The target is the protein component of ribonuclease P, the enzyme that trims precursor tRNA, from Chloroflexota. The sequence may cover just one domain.

Target sequence: MQRKFRIHTSNQFQRVRHEGRSYHHDLMVLLVAPNRLPFNRFGIITSRRVGKAVQRNRVRRLLREALRRLMIDMPSGYDIVVVAKSALVGQEFNTIVEVLRLLFRRAGLVEDLIEGW

Starting minibinder: MSQRERLARALAGEVPLTPEEQQQGMRNALDIIEALTDDEEKIREARRLVAEGDKEALARLFRRVIEAQ

In silico complex, binder last:
Amino acid sequence: MQRKFRIHTSNQFQRVRHEGRSYHHDLMVLLVAPNRLPFNRFGIITSRRVGKAVQRNRVRRLLREALRRLMIDMPSGYDIVVVAKSALVGQEFNTIVEVLRLLFRRAGLVEDLIEGW
Amino acid sequence: MSQRERLARALAGEVPLTPEEQQQGMRNALDIIEALTDDEEKIREARRLVAEGDKEALARLFRRVIEAQ
Repeated sequence: MQRKFRIHTSNQFQRVRHEGRSYHHDLMVLLVAPNRLPFNRFGIITSRRVGKAVQRNRVRRLLREALRRLMIDMPSGYDIVVVAKSALVGQEFNTIVEVLRLLFRRAGLVEDLIEGW
Repeated sequence: MSQRERLARALAGEVPLTPEEQQQGMRNALDIIEALTDDEEKIREARRLVAEGDKEALARLFRRVIEAQ
């Protein structure tokens, strides 16, 4: 994921914290704020309770990949922060994708498709 | 000036945060703290600071929690 698509400054993160809405799941919290840019930006925060730096980096890689898959269905113009909870450790990748998709639906970032089609 | 530009200036200290921005920031800070730690004392402190509206103390606690990750 290219650097311009990542939230990596304190000011970018603080803007999402003050303007965004949060959506909760046992595995993660999603914060979403409009950014009025022609693209989306993503940030990932991991708890130390996820594990040591190697495990935390693995969780970040899995979340980036899940976000990449969901980007196809997203409108542009949002800053998104995913806060990984400790319960995310050990979850299968497909489970992480489906939880993130569920949160994206609740945030209005992806459409609910007609069931069975 | 756009809402986004106004917020950026507020975070830089050039204008004050609106009451709505402060409240949203405090609610989201609590949500993030609760997601990142099981330390019941820190969670109770965060909840108390939100209830009291002590945005400065909550910001300090939030930074400590984030930096500990």

The site on the target spans a helix bearing F13, R15, R17 and H18, strands with hydrophobic L31, I45 and V83, and a polar, basic edge at S47, R48, R49 and K85. Every structure and binding outcome here is a prediction, with no measurement behind it. Each round mutates the parent sequence, the best design so far, and is compared with it.

Would L to F at position 36 be worth keeping? In the binder's second helix, L36 rests against target I45, S47 and V83, and its backbone hydrogen-bonds to S47. No, predicted binding declines sharply. No reliable complex emerges, perhaps because the rigid ring is too large for the space that leucine fills.

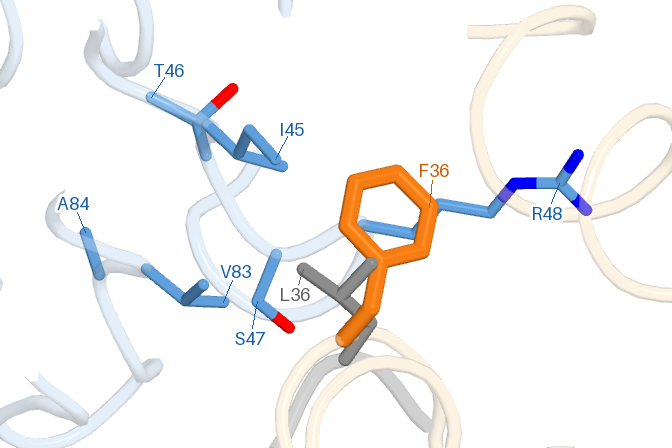
L to F at position 36, with the old side chain gray, the new one orange, and target residues including I45, S47 and V83 blue. Dashes in these pictures mark polar contacts in a single prediction; the discussion ignores those that don't recur across predictions.

Do G to H at position 25 and Q to L at position 69 help or harm? The binder's G25 backbone hydrogen-bonds to target R17, while its terminal Q69 bonds to target S47 and the R48 backbone. They greatly harm predicted binding, leaving no convincing pose. Histidine may crowd the target helix, and leucine cannot make side-chain hydrogen bonds, so either could be responsible.

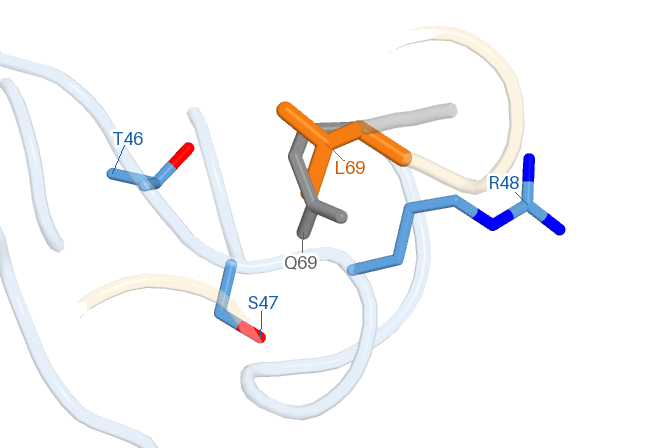
Q to L at position 69, overlaid on the parent's pose beside target T46, S47 and R48.

What are R to E at position 27, D to E at 31, I to L at 32 and L to I at 36 likely to do? Along the binder's second helix, R27 has no steady partner, D31 hydrogen-bonds to target S22 and H24, I32 meets target F13 and L31, and L36 meets target I45, S47 and V83. They are predicted to diminish binding severely. The binder's placement becomes uncertain; even conservative mutations may together reshape a closely fitted face.

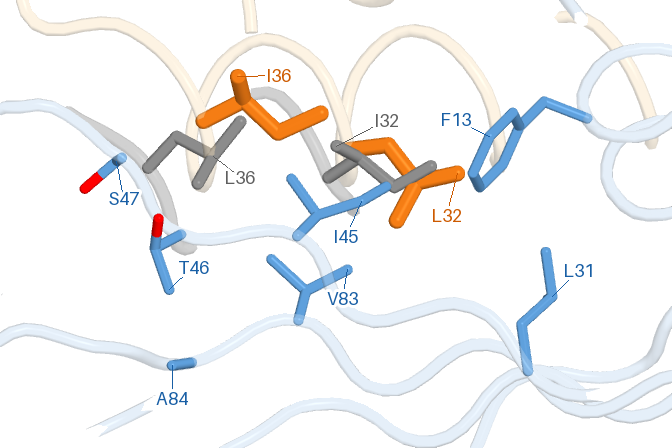
L to I at position 36 and I to L at position 32, near target F13, L31, I45 and V83.

What about N to Q at position 28 with A to K at position 68? Binder N28 lies against target R17 and L31 and hydrogen-bonds to the target backbone at R17 and G20, while the binder's A68 backbone bonds to target R48. The pair badly impairs modelled binding. No dependable pose remains: glutamine may overshoot the backbone partners, or lysine may be repelled by target R48.

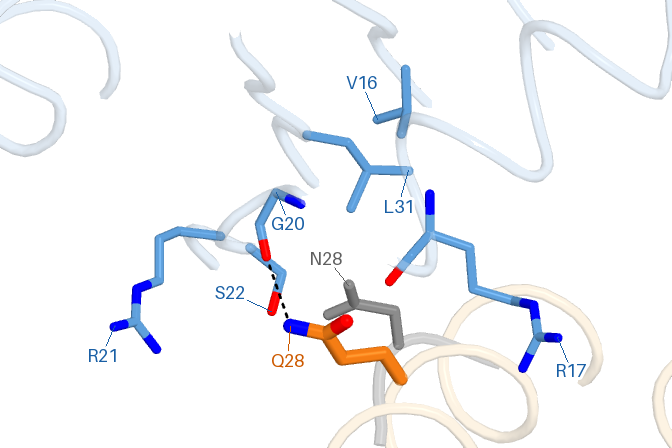
N to Q at position 28, near target R17, G20 and L31.

If Q to F at position 24 were adopted, would it earn its place? Binder Q24 leans on target H18 and hydrogen-bonds to the target's G20 backbone. No, predicted binding declines. The ring cannot make that bond, but without a trustworthy pose the cause stays open.

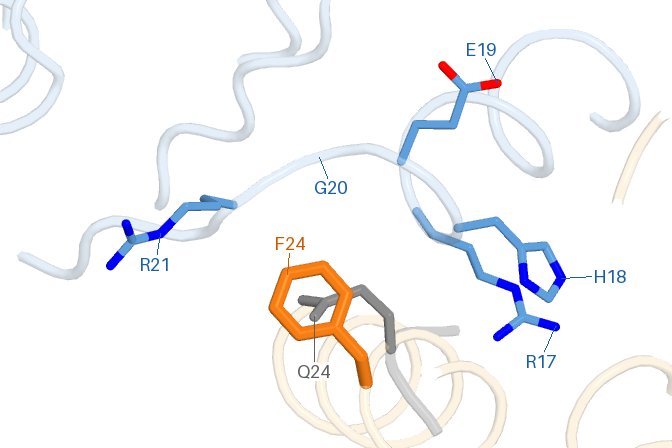
Q to F at position 24, beside target H18, E19 and G20.

Is it help or harm from R to K at position 4, Q to E at 24, D to S at 38 and F to Y at 62? Besides the Q24 contacts, this involves binder R4 against target R15 and N35, the binder's D38 salt bridge to target R49, and binder F62 against target F13 and R17. The prediction is serious harm, with no settled arrangement. Burying a tyrosine hydroxyl could be costly, but this round cannot separate the mutations.

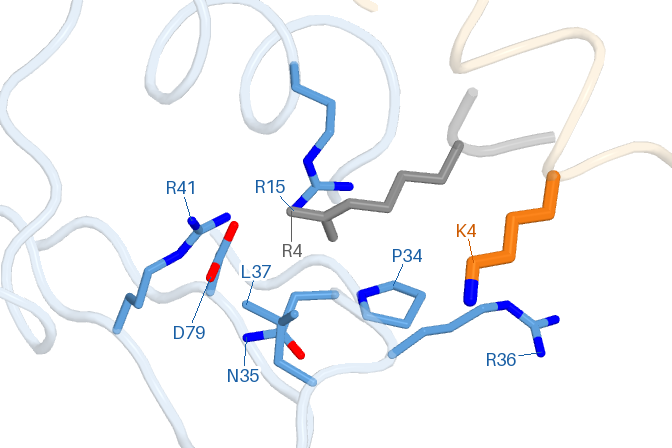
R to K at position 4, overlaid on the parent's pose near target R15, N35 and R41.

What should we expect from A to M at position 12, T to S at 18, Q to E at 24 and D to E at 31? Binder A12 and T18 make no lasting contact, whereas Q24 reaches target H18 and G20, and D31 reaches target S22 and H24. Binding is expected to fall steeply. No clear complex forms in the model, and the glutamates are the likelier suspects because they sit at the interface.

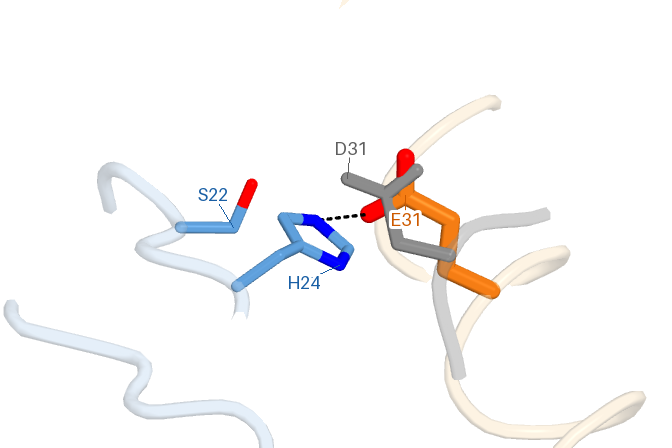
D to E at position 31, beside target S22 and H24.

How does G to Y at position 25 bear on binding? This glycine brings the binder's second helix within hydrogen-bonding reach of target R17. The mutation drastically impairs predicted binding, and the pose becomes unreliable. Since it comes alone, it suggests there is little room here for a large side chain.

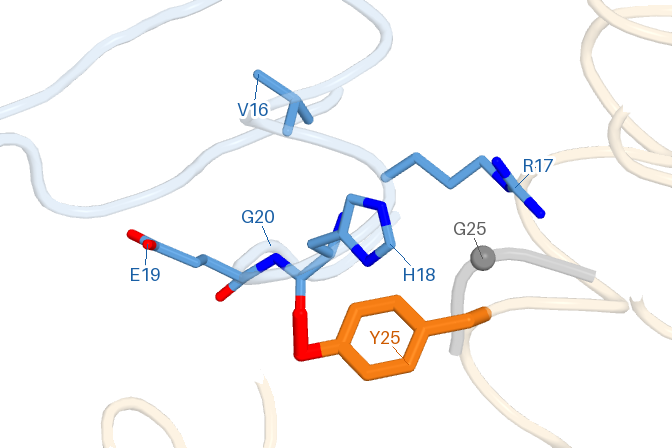
G to Y at position 25, near target R17, H18 and G20.

Would we keep E to P at position 21, G to K at 25, A to K at 29 and I to F at 66? Binder E21 grazes target H18, G25 and A29 both meet target R17, and I66 only just reaches target I45. No, computed binding declines, with no credible placement. The lysines may crowd and repel target R17, although the proline and phenylalanine could also contribute.

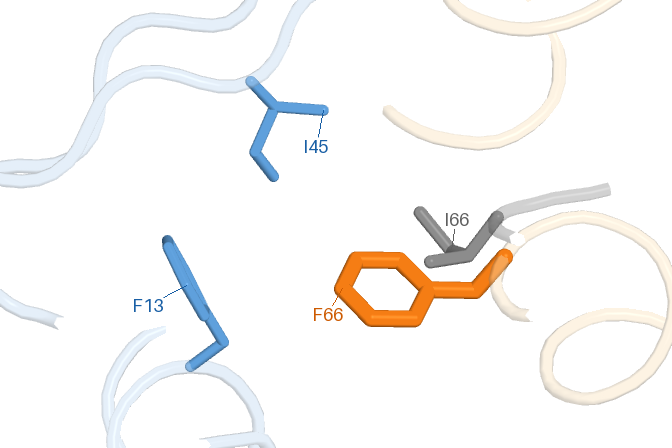
I to F at position 66, near target F13 and I45.

Do L to Y at position 17, E to R at 21, Q to E at 24 and A to K at 35 help or harm? Binder L17, Q24 and, faintly, E21 touch target H18, while A35 sits against target K85. They harm predicted binding. The geometry is unresolved, but placing a lysine next to target K85 is one plausible cost.

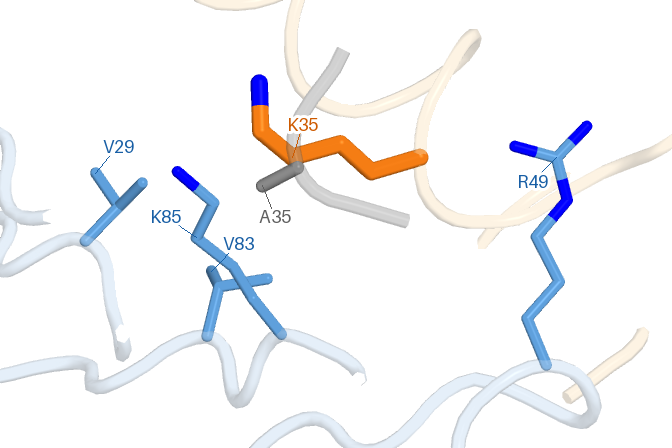
A to K at position 35, near target V29, V83 and K85.

What is I to M at position 66 likely to do? From the binder's fourth helix, I66 merely brushes target I45. The mutation is predicted to enhance binding, and it joins the parent sequence. M66 now packs against target I45, probably because its longer, flexible chain reaches hydrophobic surface that branched isoleucine cannot.

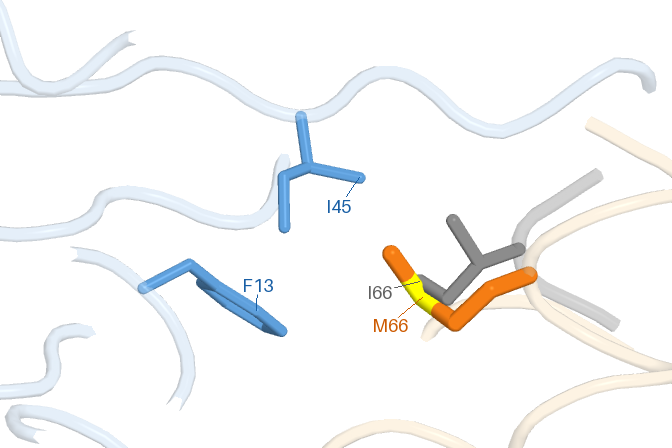
I to M at position 66, near target F13 and I45.

And E to A at position 21 with Q to D at position 24? Binder E21 skims target H18, and Q24 contacts both that histidine and the target's G20 backbone. Together they heavily impair modelled binding, and no firm pose is found. Every round with an acid at position 24 has fared poorly, possibly through repulsion from target E19, though always alongside other mutations.

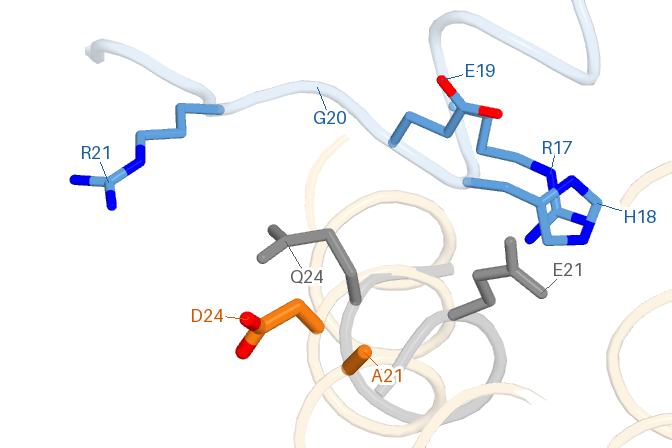
Q to D at position 24 and E to A at position 21, near target H18, E19 and G20.

Would Q to A at position 24 and A to S at position 59 be worth adopting? Binder Q24 still engages target H18 and G20, and A59 has no regular partner. Yes, predicted binding improves, and both enter the parent sequence. A24 keeps the contact with target H18 without the hydrogen bond, and S59 lightly touches target R17. That bond therefore seems dispensable, but the contacts do not explain the gain or show which mutation supplies it.

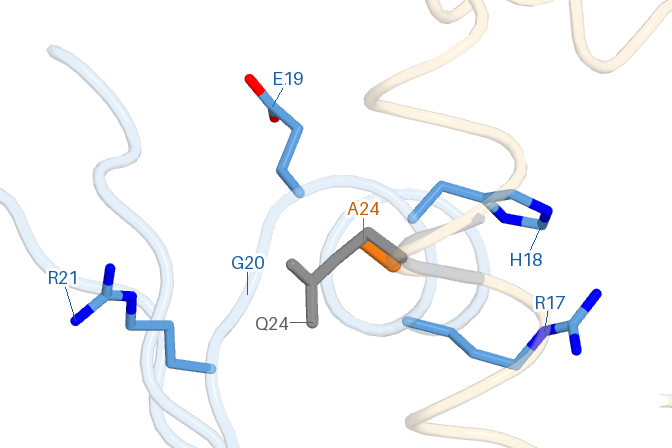
Q to A at position 24, beside target R17, H18 and G20.

Plainly, do Q to M at position 23, D to A at 31, L to I at 36 and T to S at 37 help or harm? Binder Q23 and T37 lack steady contacts, D31 bonds to target S22 and H24, and L36 covers target I45, S47 and V83. They help predicted binding, and all pass into the parent sequence.

M23 still has no steady partner, A31 grazes target S22, H24 and V29, and I36 rests on target S47, as does binder Q69. The binder's S37 backbone gains a hydrogen bond to target R49, while its D38 loses the salt bridge there. The loop may be settling better against this edge, but no single mutation can take the credit. Isoleucine at position 36 also appeared in a much poorer combination, so a failed group need not condemn each member.

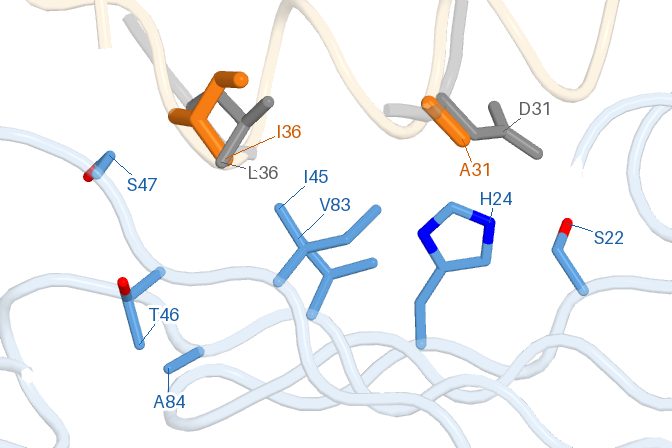
L to I at position 36 and D to A at position 31, near target S22, H24, I45 and S47.

What is likely to follow from Q to R at position 3 and A to F at position 24? Binder Q3 scarcely reaches target E19, and A24 lies against target H18. Likely nothing: predicted binding is about the same, so the parent sequence stays. R3 remains marginal, and F24 spreads over target H18, E19 and R21 without evident benefit. Phenylalanine was harmful here earlier, so its effect seems to depend on what it replaces and on the surrounding sequence.

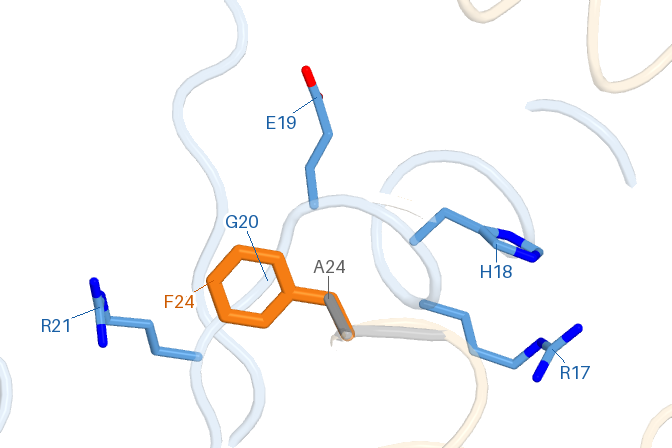
A to F at position 24, beside target H18, E19 and R21.

What of L to M at position 7, L to E at 17, A to L at 35 and M to G at 66? Binder L7 meets target R15 and E19, L17 meets target H18, A35 meets target K85, and M66 by now only brushes target I45. They severely impair computed binding, leaving the pose in doubt. Glycine may loosen the fourth helix and glutamate sacrifices hydrophobic surface, but the blame cannot be assigned.

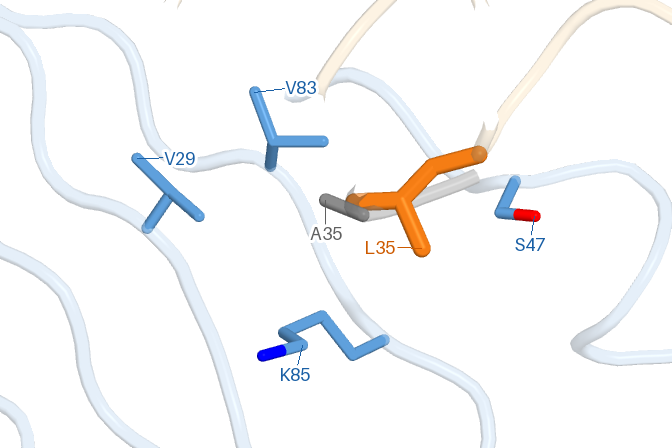
A to L at position 35, near target V29, V83 and K85.

If A to L at position 31 were adopted, would it be worth keeping? Binder A31 sits lightly against target S22, H24 and V29. No, predicted binding declines. The leucine does press on target H24, but a bulky nonpolar group may suit this partly polar patch poorly.

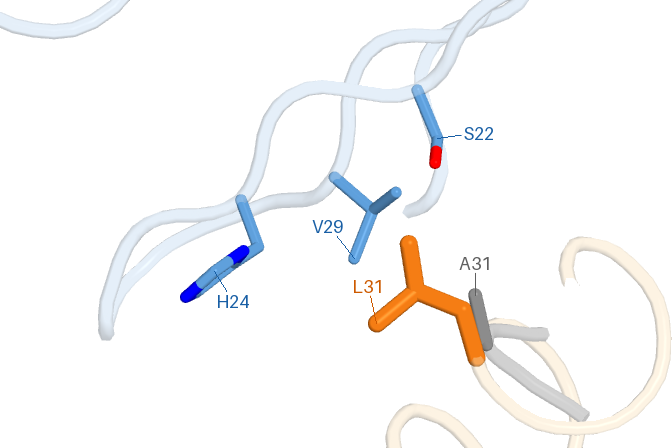
A to L at position 31, beside target S22, H24 and V29.

The best design overall carries M23, A24, A31, I36, S37, S59 and M66. It is predicted to bind far better than the start, with a confidently modelled interface.

Final sequence: MSQRERLARALAGEVPLTPEEQMAGMRNALAIIEAISDDEEKIREARRLVAEGDKEALSRLFRRVMEAQ

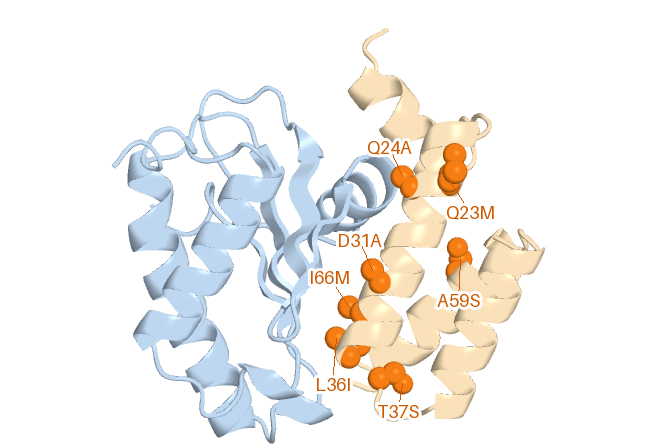
The final complex, with the target pale blue, the binder pale orange and side chains that differ from the start as orange spheres.

What, then, does this target want? The predictions favor a binder helix lying close against target R17, with glycine at position 25, alanine at 29 and an asparagine at 28 that bonds to the target backbone. Hydrophobic side chains surround this center: binder I32 and F62 cover target F13, and binder L7, L11 and L17 line the target helix. Flexible methionine at position 66 is the only gain traced to a single mutation. At the basic edge, the binder's backbone at positions 37 and 68 hydrogen-bonds to target R49 and R48, and binder Q69 bonds to the target backbone.

The predictions also favor small residues at binder positions 24, 31 and 35 and an aliphatic one at 36. They argue most directly against an aromatic ring at 25 or 36 and leucine at 31. More tentatively, since the evidence comes from combined mutations, they disfavor acids at 24 and lysines facing the target's own positive charges.